The target is a PilT protein domain protein from the Microgenomates group.

Target sequence: MKQSYFLDTPCFIYIVENNKQYKKVIQNVFDEISVGKITAISSIITLSEILVQPIKNNDKILINIYIELVNQLPNFSLISPNYGTAIQAAKIRAQLDINLPDAYQLALATENNCKYFLTNDKGLKKFKEIEVLILDDLISK

Starting binder: NDEEFEEALKTMGGNLEFFDLYTQYYMVGRKIKKLRDDDDDDDDDLEEEEKRKEKLRKALEEAIAKAKAANQ

The predicted pose of the binder on its target:
């Protein structure tokens, strides 16, 4: 059975903008997605978050790079929250004091039965219904 | 031939080898533009980045040619 990942916002930033610290580990994840060893999703919230800074900078080419990645990556899709997602996100925020955008991401990952939630926000490890993987912990020595 | 590379991204963006080459090419181009716009640029730094951009340009042309041959 293939493992399903939810990719949080920093995954996309690190692969596109060549982050020296995390590029190698995140490249391995994207390579496995592209060949179908694993599958992945993210959300419309991620799309907005990755576009904020390029839009502020009027960087039309970088905007297009992000859009083409999320539209063309094999074995990957963006999903949207619905009414039930909103209720779940509210419960996550109320119980764990996780900010609402992150609570939506975790709700979506859980709702779609993702095995792993890949992020660099250590604060999200307190959510126990999914295995939260921290990129900082995955960097090889 | 930046227009050719941008057009290729529309169909090759799911090929991560091409995607990584294109993003690196764009980022190096932005760095060169920044170095040229700064009056405090170092000719050695600019020359190094221009050599890198040319290497990436050739790799992108090869990737596009390979993809066209595979489609024939």
């Amino acid at each position: 059975m293939k493992q399903s990942y939810f990719l949080d916002t920093p995954c996309f930033i690190y692969i596109v903008e060549n982050n020296k610290q995390y590029k190698k580990v995140i490249q391995n994840v994207f390579d496995e997605i592209s060949v179908g060893k694993i599958t992945a999703i993210s959300s419309i919230i991620t799309l907005s978050e990755i576009l904020v800074q390029p839009i502020k900078n009027n960087d039309k080419i970088l905007i297009n790079i992000y859009i083409e990645l999320v539209n063309q990556l094999p074995n990957f899709s963006l999903i949207s929250p619905n009414y039930g997602t909103a209720i779940q996100a509210a419960k996550i925020r109320a119980q764990l004091d996780i900010n609402l955008p992150d609570a939506y991401q975790l709700a979506l990952a859980t709702e779609n039965n993702c095995k792993y939630f890949l992020t660099n926000d250590k604060g999200l490890k307190k959510f126990k219904e999914i295995e939260v993987l921290i990129l900082d912990d995955l960097i090889s020595k | 031939n930046d227009e050719e590379f941008e057009e290729a991204l529309k169909t090759m963006g799911g090929n991560l080898e091409f995607f990584d080459l294109y993003t690196q090419y764009y980022m190096v181009g932005r760095k060169i533009k920044k170095l040229r716009d700064d009056d405090d640029d170092d000719d050695d730094d600019l020359e190094e980045e221009e050599k890198r951009k040319e290497k990436l340009r050739k790799a992108l042309e090869e990737a596009i040619a390979k993809a066209k041959a595979a489609n024939q």

All structures and binding changes described here are computed predictions, not laboratory measurements.

## Mutant 1: Leu9Phe

Leu9Phe, in the binder's first helix, comes out behind the starting design in the prediction. The ring lies against target Ile65 and Glu68, as leucine does, but the backbone hydrogen bonds from binder residues 9, 10 and 13 to target Gln72 disappear. The extra bulk probably shifts this stretch of backbone.

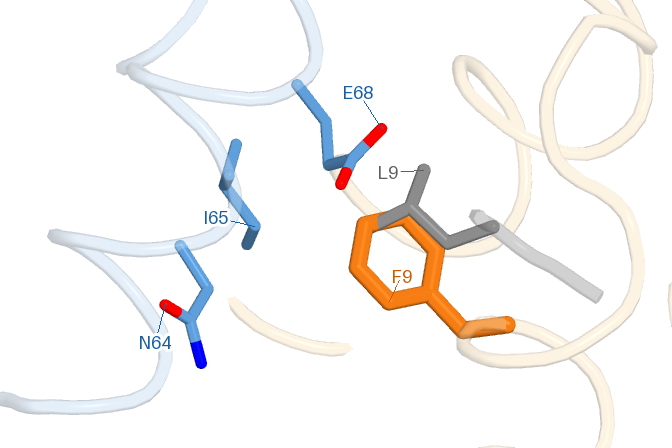
Leu9Phe beside target Asn64, Ile65 and Glu68, with the old side chain gray, the new one orange and target residues blue. Only one of the repeated predictions is pictured each time, with dashes for its possible hydrogen bonds; the text follows the consensus of the predictions, so the two can differ.

## Mutant 2: Tyr26Met

Tyr26Met, in the second helix, is predicted to destabilize the complex severely. Tyrosine hydrogen-bonds to target Asp59 and rests on Ile61 and Ile65, whereas methionine yields no reliable binding arrangement. A flexible chain may substitute poorly for a broad, rigid ring.

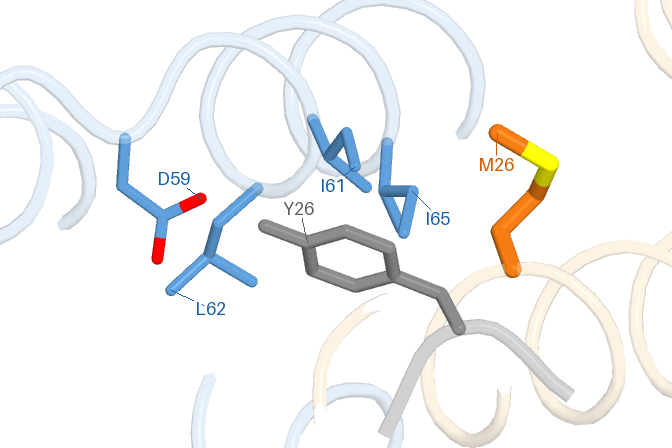
Tyr26Met with target Asp59, Ile61, Leu62 and Ile65.

## Mutant 3: Leu16Gln

With Leu16Gln, the design is predicted to bind far more weakly. This second-helix leucine sits against target Phe30, Ser34 and Leu73, and the mutant cannot be docked with confidence. A polar amide is likely costly to bury in this mostly hydrophobic patch.

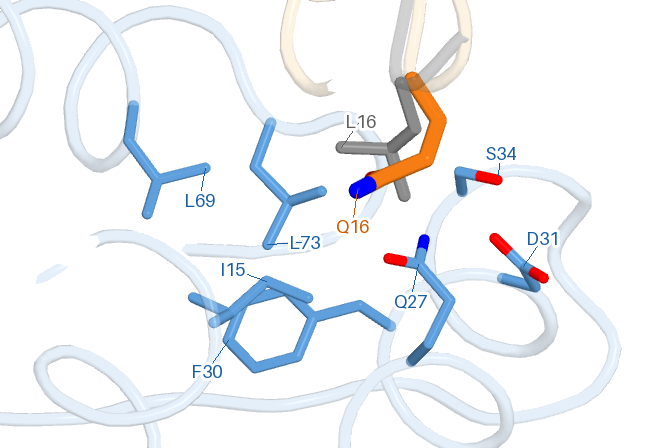
Leu16Gln, overlaid on the earlier pose, near target Phe30, Ser34 and Leu73.

## Mutant 4: Leu9Phe + Lys10Tyr + Phe19His

The combination Leu9Phe + Lys10Tyr + Phe19His comes out behind in the prediction. Tyr10 hydrogen-bonds to target Asn64, and His19, in the second helix, to the backbone of Ile65, while giving up phenylalanine's contact with Val16. However, binder residues 9, 10 and 13 lose their bonds to target Gln72, and binder Leu16 leaves Phe30 and Ser34. The new polar contacts apparently fail to compensate.

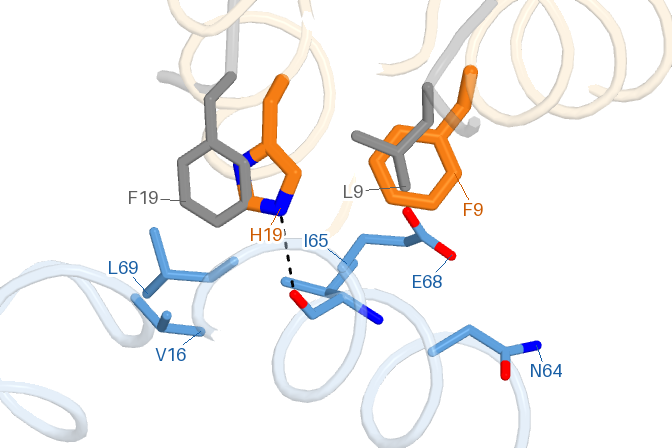
Phe19His and Leu9Phe among target Val16, Asn64, Ile65, Glu68 and Leu69.

## Mutant 5: Gly14Asp

Gly14Asp is predicted to destabilize the complex greatly. The glycine, in the loop between the first two helices, hydrogen-bonds through its backbone to target Gln72. With aspartate the binder's placement becomes uncertain, perhaps because the turn needs backbone angles that favor glycine.

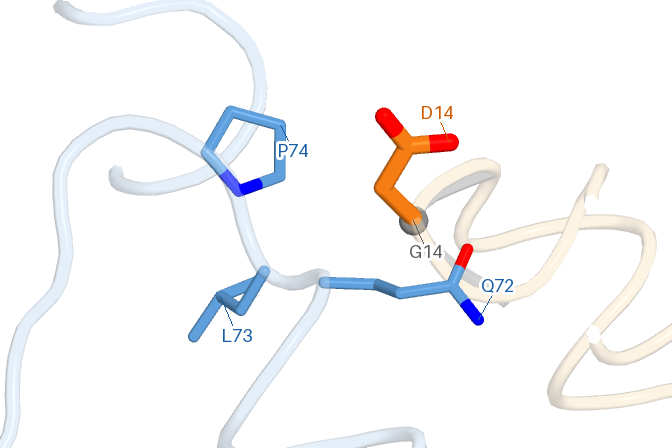
Gly14Asp, overlaid on the earlier pose, beside target Gln72, Leu73 and Pro74.

## Mutant 6: Met12Tyr + Asp20His + Tyr26Phe

Met12Tyr + Asp20His + Tyr26Phe is predicted to bind more tightly and replaces the starting design as the reference. Position 12, in the first helix, only grazes target Gln72 with either side chain. In the second helix, position 20 trades a salt bridge with target Lys23 for packing against Ile15 and Gln27 and a hydrogen bond to Asp31. Phe26 gives up the bond to target Asp59 but adds Leu62 to its nonpolar partners. Better hydrophobic coverage may help, although the three contributions cannot be separated here.

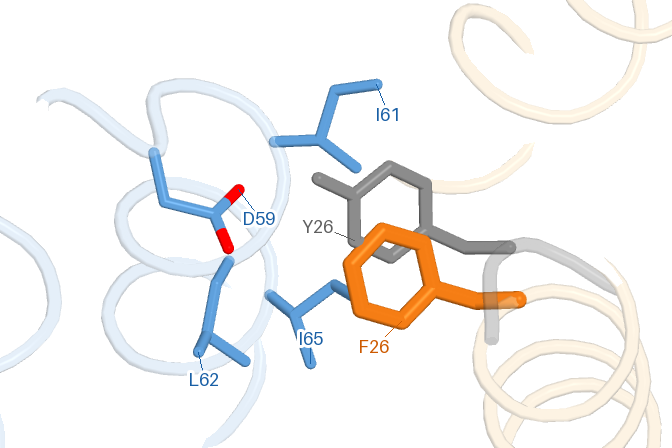
Tyr26Phe with target Asp59, Ile61, Leu62 and Ile65.

## Mutant 7: Tyr22Leu

In the prediction, Tyr22Leu falls far behind the reference. The second-helix tyrosine leans on target Ile65, but leucine makes no lasting contact, and binder Phe26 also loses target Leu62. The larger ring may both reach the target and support its neighbor one turn along.

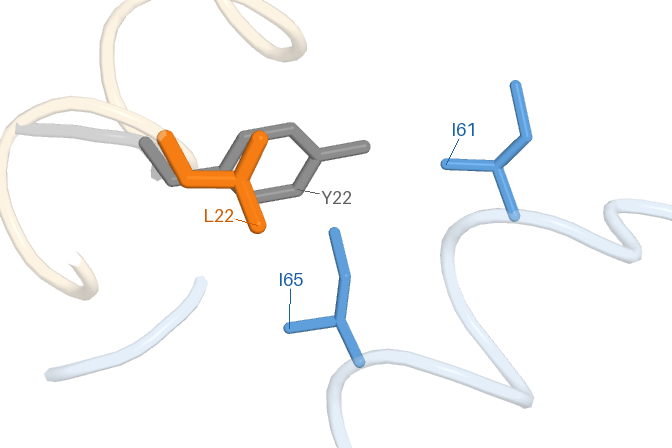
Tyr22Leu next to target Ile61 and Ile65.

## Mutant 8: Met27Trp

Met27Trp, in the second helix, is predicted to stabilize the complex and is carried forward into the reference. Methionine touches target Val16 and Glu17. Tryptophan retains Glu17, extends to Leu62 and hydrogen-bonds to the backbone of Val16, while binder Glu6 gains contact with target Ile61. The indole seems to suit this site by pairing a wide nonpolar face with a hydrogen-bond donor.

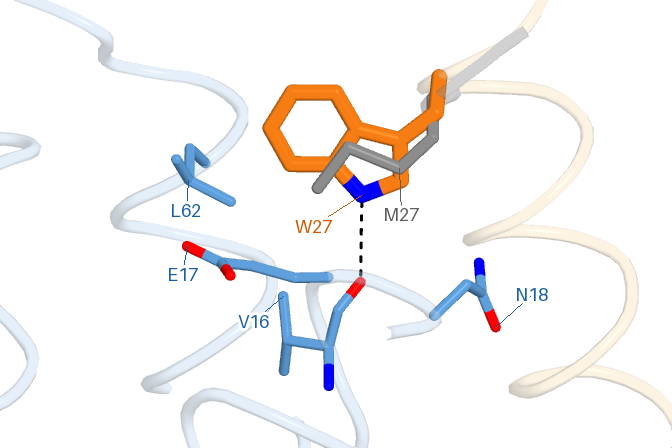
Met27Trp among target Val16, Glu17, Asn18 and Leu62.

## Mutant 9: Gly13Tyr

Much weaker binding is predicted for Gly13Tyr, in the binder's loop. The ring lies against target Gln72, but the backbone hydrogen bonds to that residue from binder positions 9, 13 and 14 are lost. A large side chain probably distorts the turn that presents them.

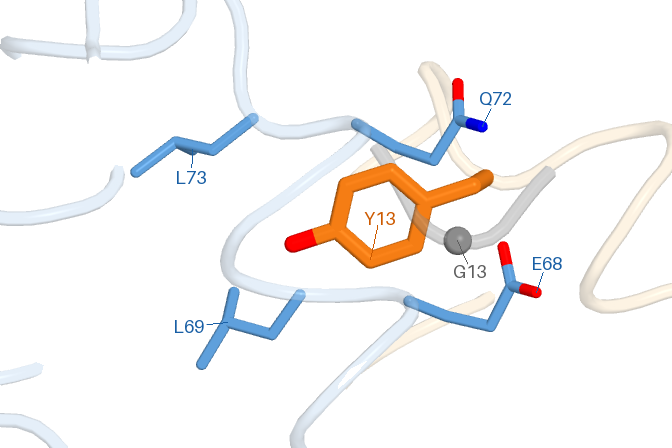
Gly13Tyr beside target Glu68, Leu69, Gln72 and Leu73.

## Mutant 10: Lys10Met + Phe19Tyr + Phe26Tyr

Lys10Met + Phe19Tyr + Phe26Tyr comes out behind the reference in the prediction. Met10 keeps the backbone bond to target Gln72. Tyr19 hydrogen-bonds to the backbone of target Ile65 but leaves Val16, and Tyr26 regains the bond to Asp59. Meanwhile, binder His20 loses target Gln27 and Asp31. The added hydroxyls may reseat the helix, though no single replacement can be blamed.

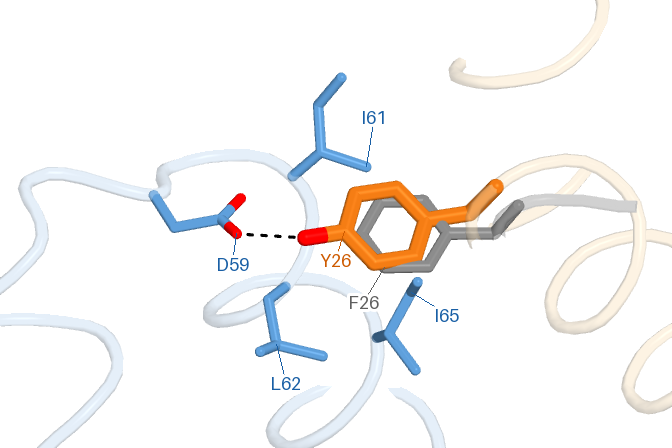
Phe26Tyr with target Asp59, Ile61, Leu62 and Ile65.

## Mutant 11: Gln24Thr + Phe26Leu + Arg30Tyr

Gln24Thr + Phe26Leu + Arg30Tyr, all in the second helix, is predicted to destabilize the complex severely. No dependable docking emerges. Gln24 only brushes target Asn18 and Lys23, so the likelier causes are the loss of the ring against target Ile61, Leu62 and Ile65 and of the arginine's salt bridge with Asp59.

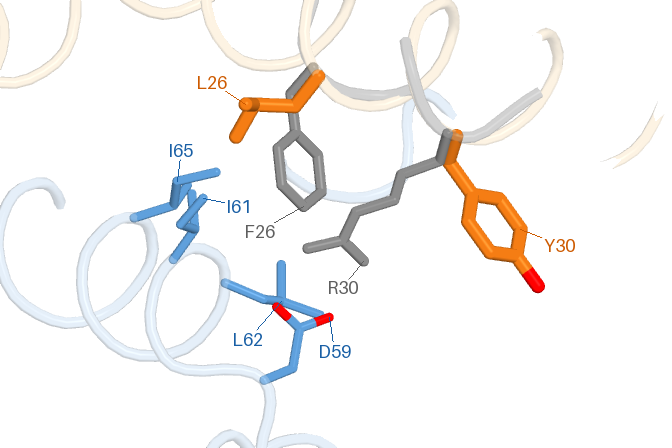
Arg30Tyr and Phe26Leu, overlaid on the earlier pose, with target Asp59, Ile61, Leu62 and Ile65.

## Mutant 12: His20Asp

His20Asp comes out about level in the prediction, and the reference keeps histidine. Aspartate merely skims target Asn18 and Gln27, forfeiting the packing on Ile15 and the bond to Asp31. Those contacts seem to add little, which suggests that the gain in mutant 6 owes more to its other replacements.

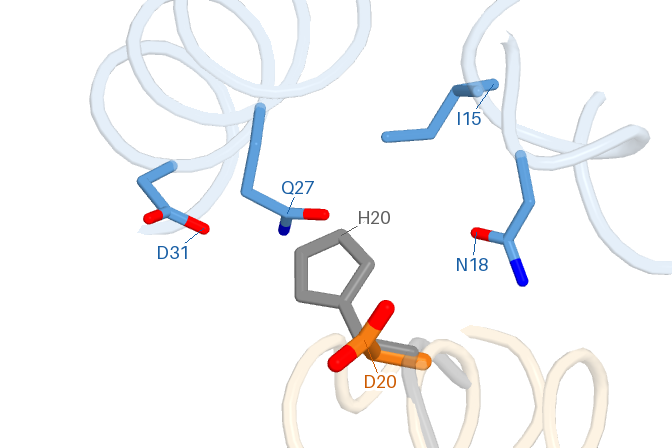
His20Asp near target Ile15, Asn18, Gln27 and Asp31.

## Mutant 13: His20Lys

Predicted binding is also essentially unchanged by His20Lys, which is not retained. Lysine keeps target Gln27 and forms a salt bridge with Asp31, while binder Leu16 loses target Leu73. Position 20 accepts either charge, perhaps because it remains partly exposed to water.

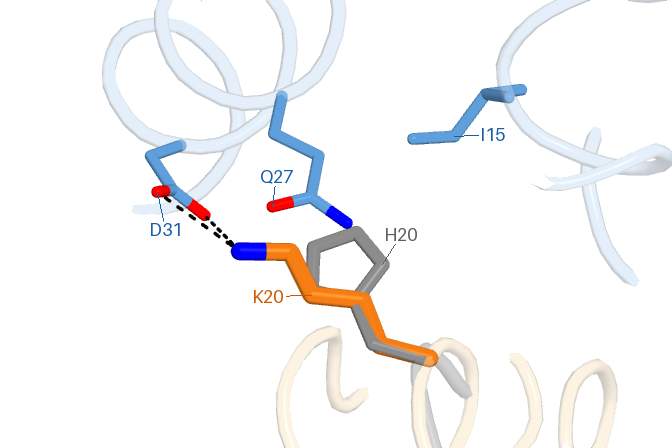
His20Lys near target Ile15, Gln27 and Asp31.

## Mutant 14: Leu16Ala

Leu16Ala drops far behind in the prediction. The binder no longer settles convincingly on the target, presumably because a methyl group cannot fill the space by target Phe30, Ser34 and Leu73. Together with Leu16Gln, this suggests that both size and hydrophobicity matter.

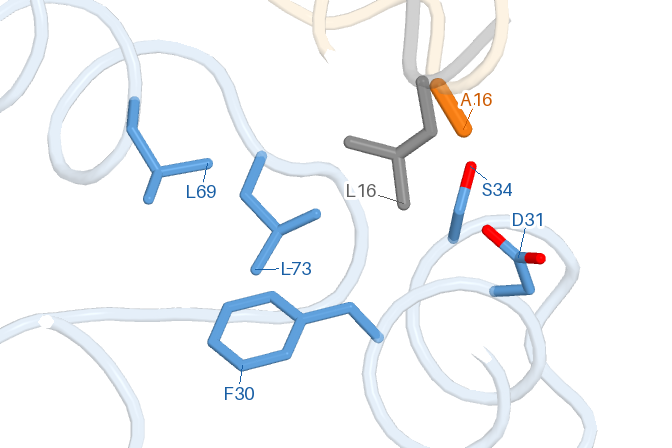
Leu16Ala, overlaid on the earlier pose, near target Phe30, Ser34 and Leu73.

## Mutant 15: Glu6Ala

Glu6Ala, in the first helix, leaves the predicted stability of the complex about the same and is not adopted. Alanine gives up glutamate's contact with target Ile61, which therefore appears dispensable.

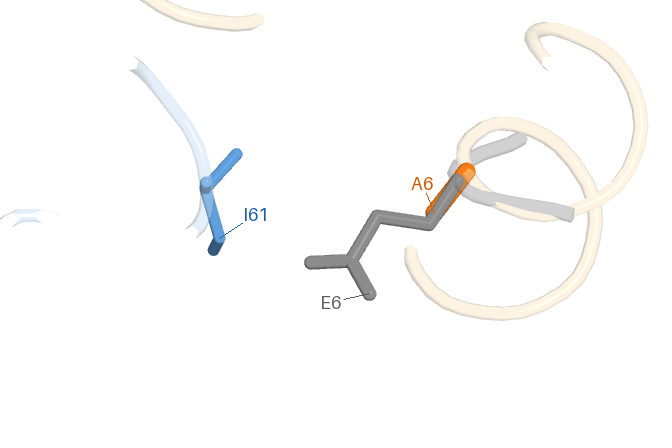
Glu6Ala beside target Ile61.

## Mutant 16: Glu6Asn

The Glu6Asn mutant is predicted to bind more weakly. Asparagine makes only glancing contact with target Ile61 and Asn64. Since alanine is tolerated, lost contact does not explain the result, and asparagine's low helix propensity is one possible cause.

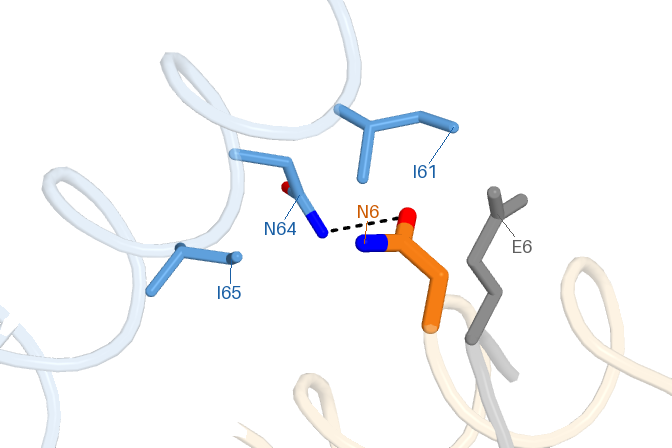
Glu6Asn near target Ile61, Asn64 and Ile65.

## Mutant 17: Glu6Phe + Leu16Arg + Phe26Met

For Glu6Phe + Leu16Arg + Phe26Met, the prediction is a large destabilization, with no trustworthy bound structure. Arginine brings a charge to the site by target Phe30 and Leu73, and methionine removes the ring from Ile61, Leu62 and Ile65. Either could suffice, judging from the single mutants at these positions. The effect of Phe6 is unresolved.

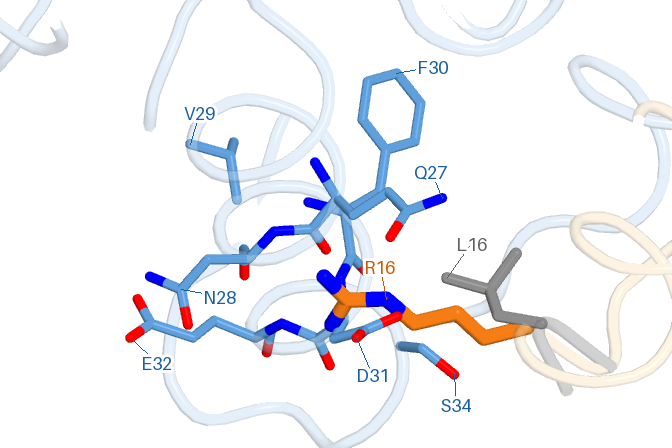
Leu16Arg, overlaid on the earlier pose, near target Gln27, Phe30, Asp31 and Ser34.

## Mutant 18: Tyr12Ala + Gln24Ser + Arg30Asn

Tyr12Ala + Gln24Ser + Arg30Asn comes out far behind in the prediction, and its position on the target is uncertain. Binder Tyr12 and Gln24 have only marginal target contacts, making the lost salt bridge between Arg30 and target Asp59 a plausible cause. Effects on the binder's own fold cannot be excluded.

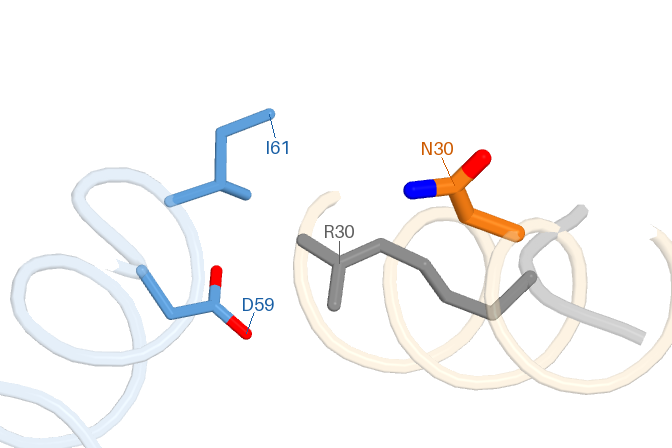
Arg30Asn, overlaid on the earlier pose, beside target Asp59 and Ile61.

## Final design and target preferences

The best design overall is mutant 8, carrying Met12Tyr + Asp20His + Tyr26Phe + Met27Trp. It comes out far ahead of the starting design in the prediction, with a confidently modelled interface.

Final binder: NDEEFEEALKTYGGNLEFFHLYTQYFWVGRKIKKLRDDDDDDDDDLEEEEKRKEKLRKALEEAIAKAKAANQ

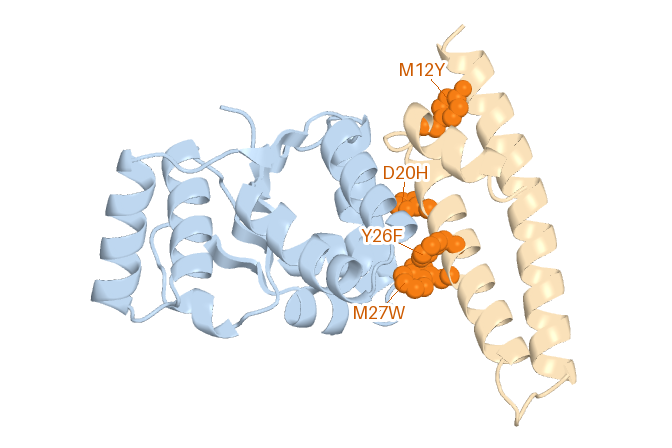
The final complex, with the target pale blue, the binder pale orange and side chains that differ from the start as orange spheres.

The predictions favor a largely hydrophobic face on the binder's second helix. Leu16 fills the patch by target Phe30 and Leu73, and the rings of Phe19, Tyr22 and Phe26 gather around target Ile65. Trp27, the only replacement to improve the prediction on its own, adds packing on target Leu62 and a hydrogen bond to the backbone of Val16. Arg30 opposite target Asp59 appears worth keeping, although it is only ever replaced in combination.

The predictions also favor Leu9, Gly13 and Gly14, which preserve the backbone hydrogen bonds around target Gln72. Position 20 tolerates histidine, aspartate or lysine, and position 6 accepts alanine but fares worse with asparagine. The changes to avoid are added bulk at 9 or in the glycine loop, small or polar residues at 16, and loss of the ring at 22 or 26.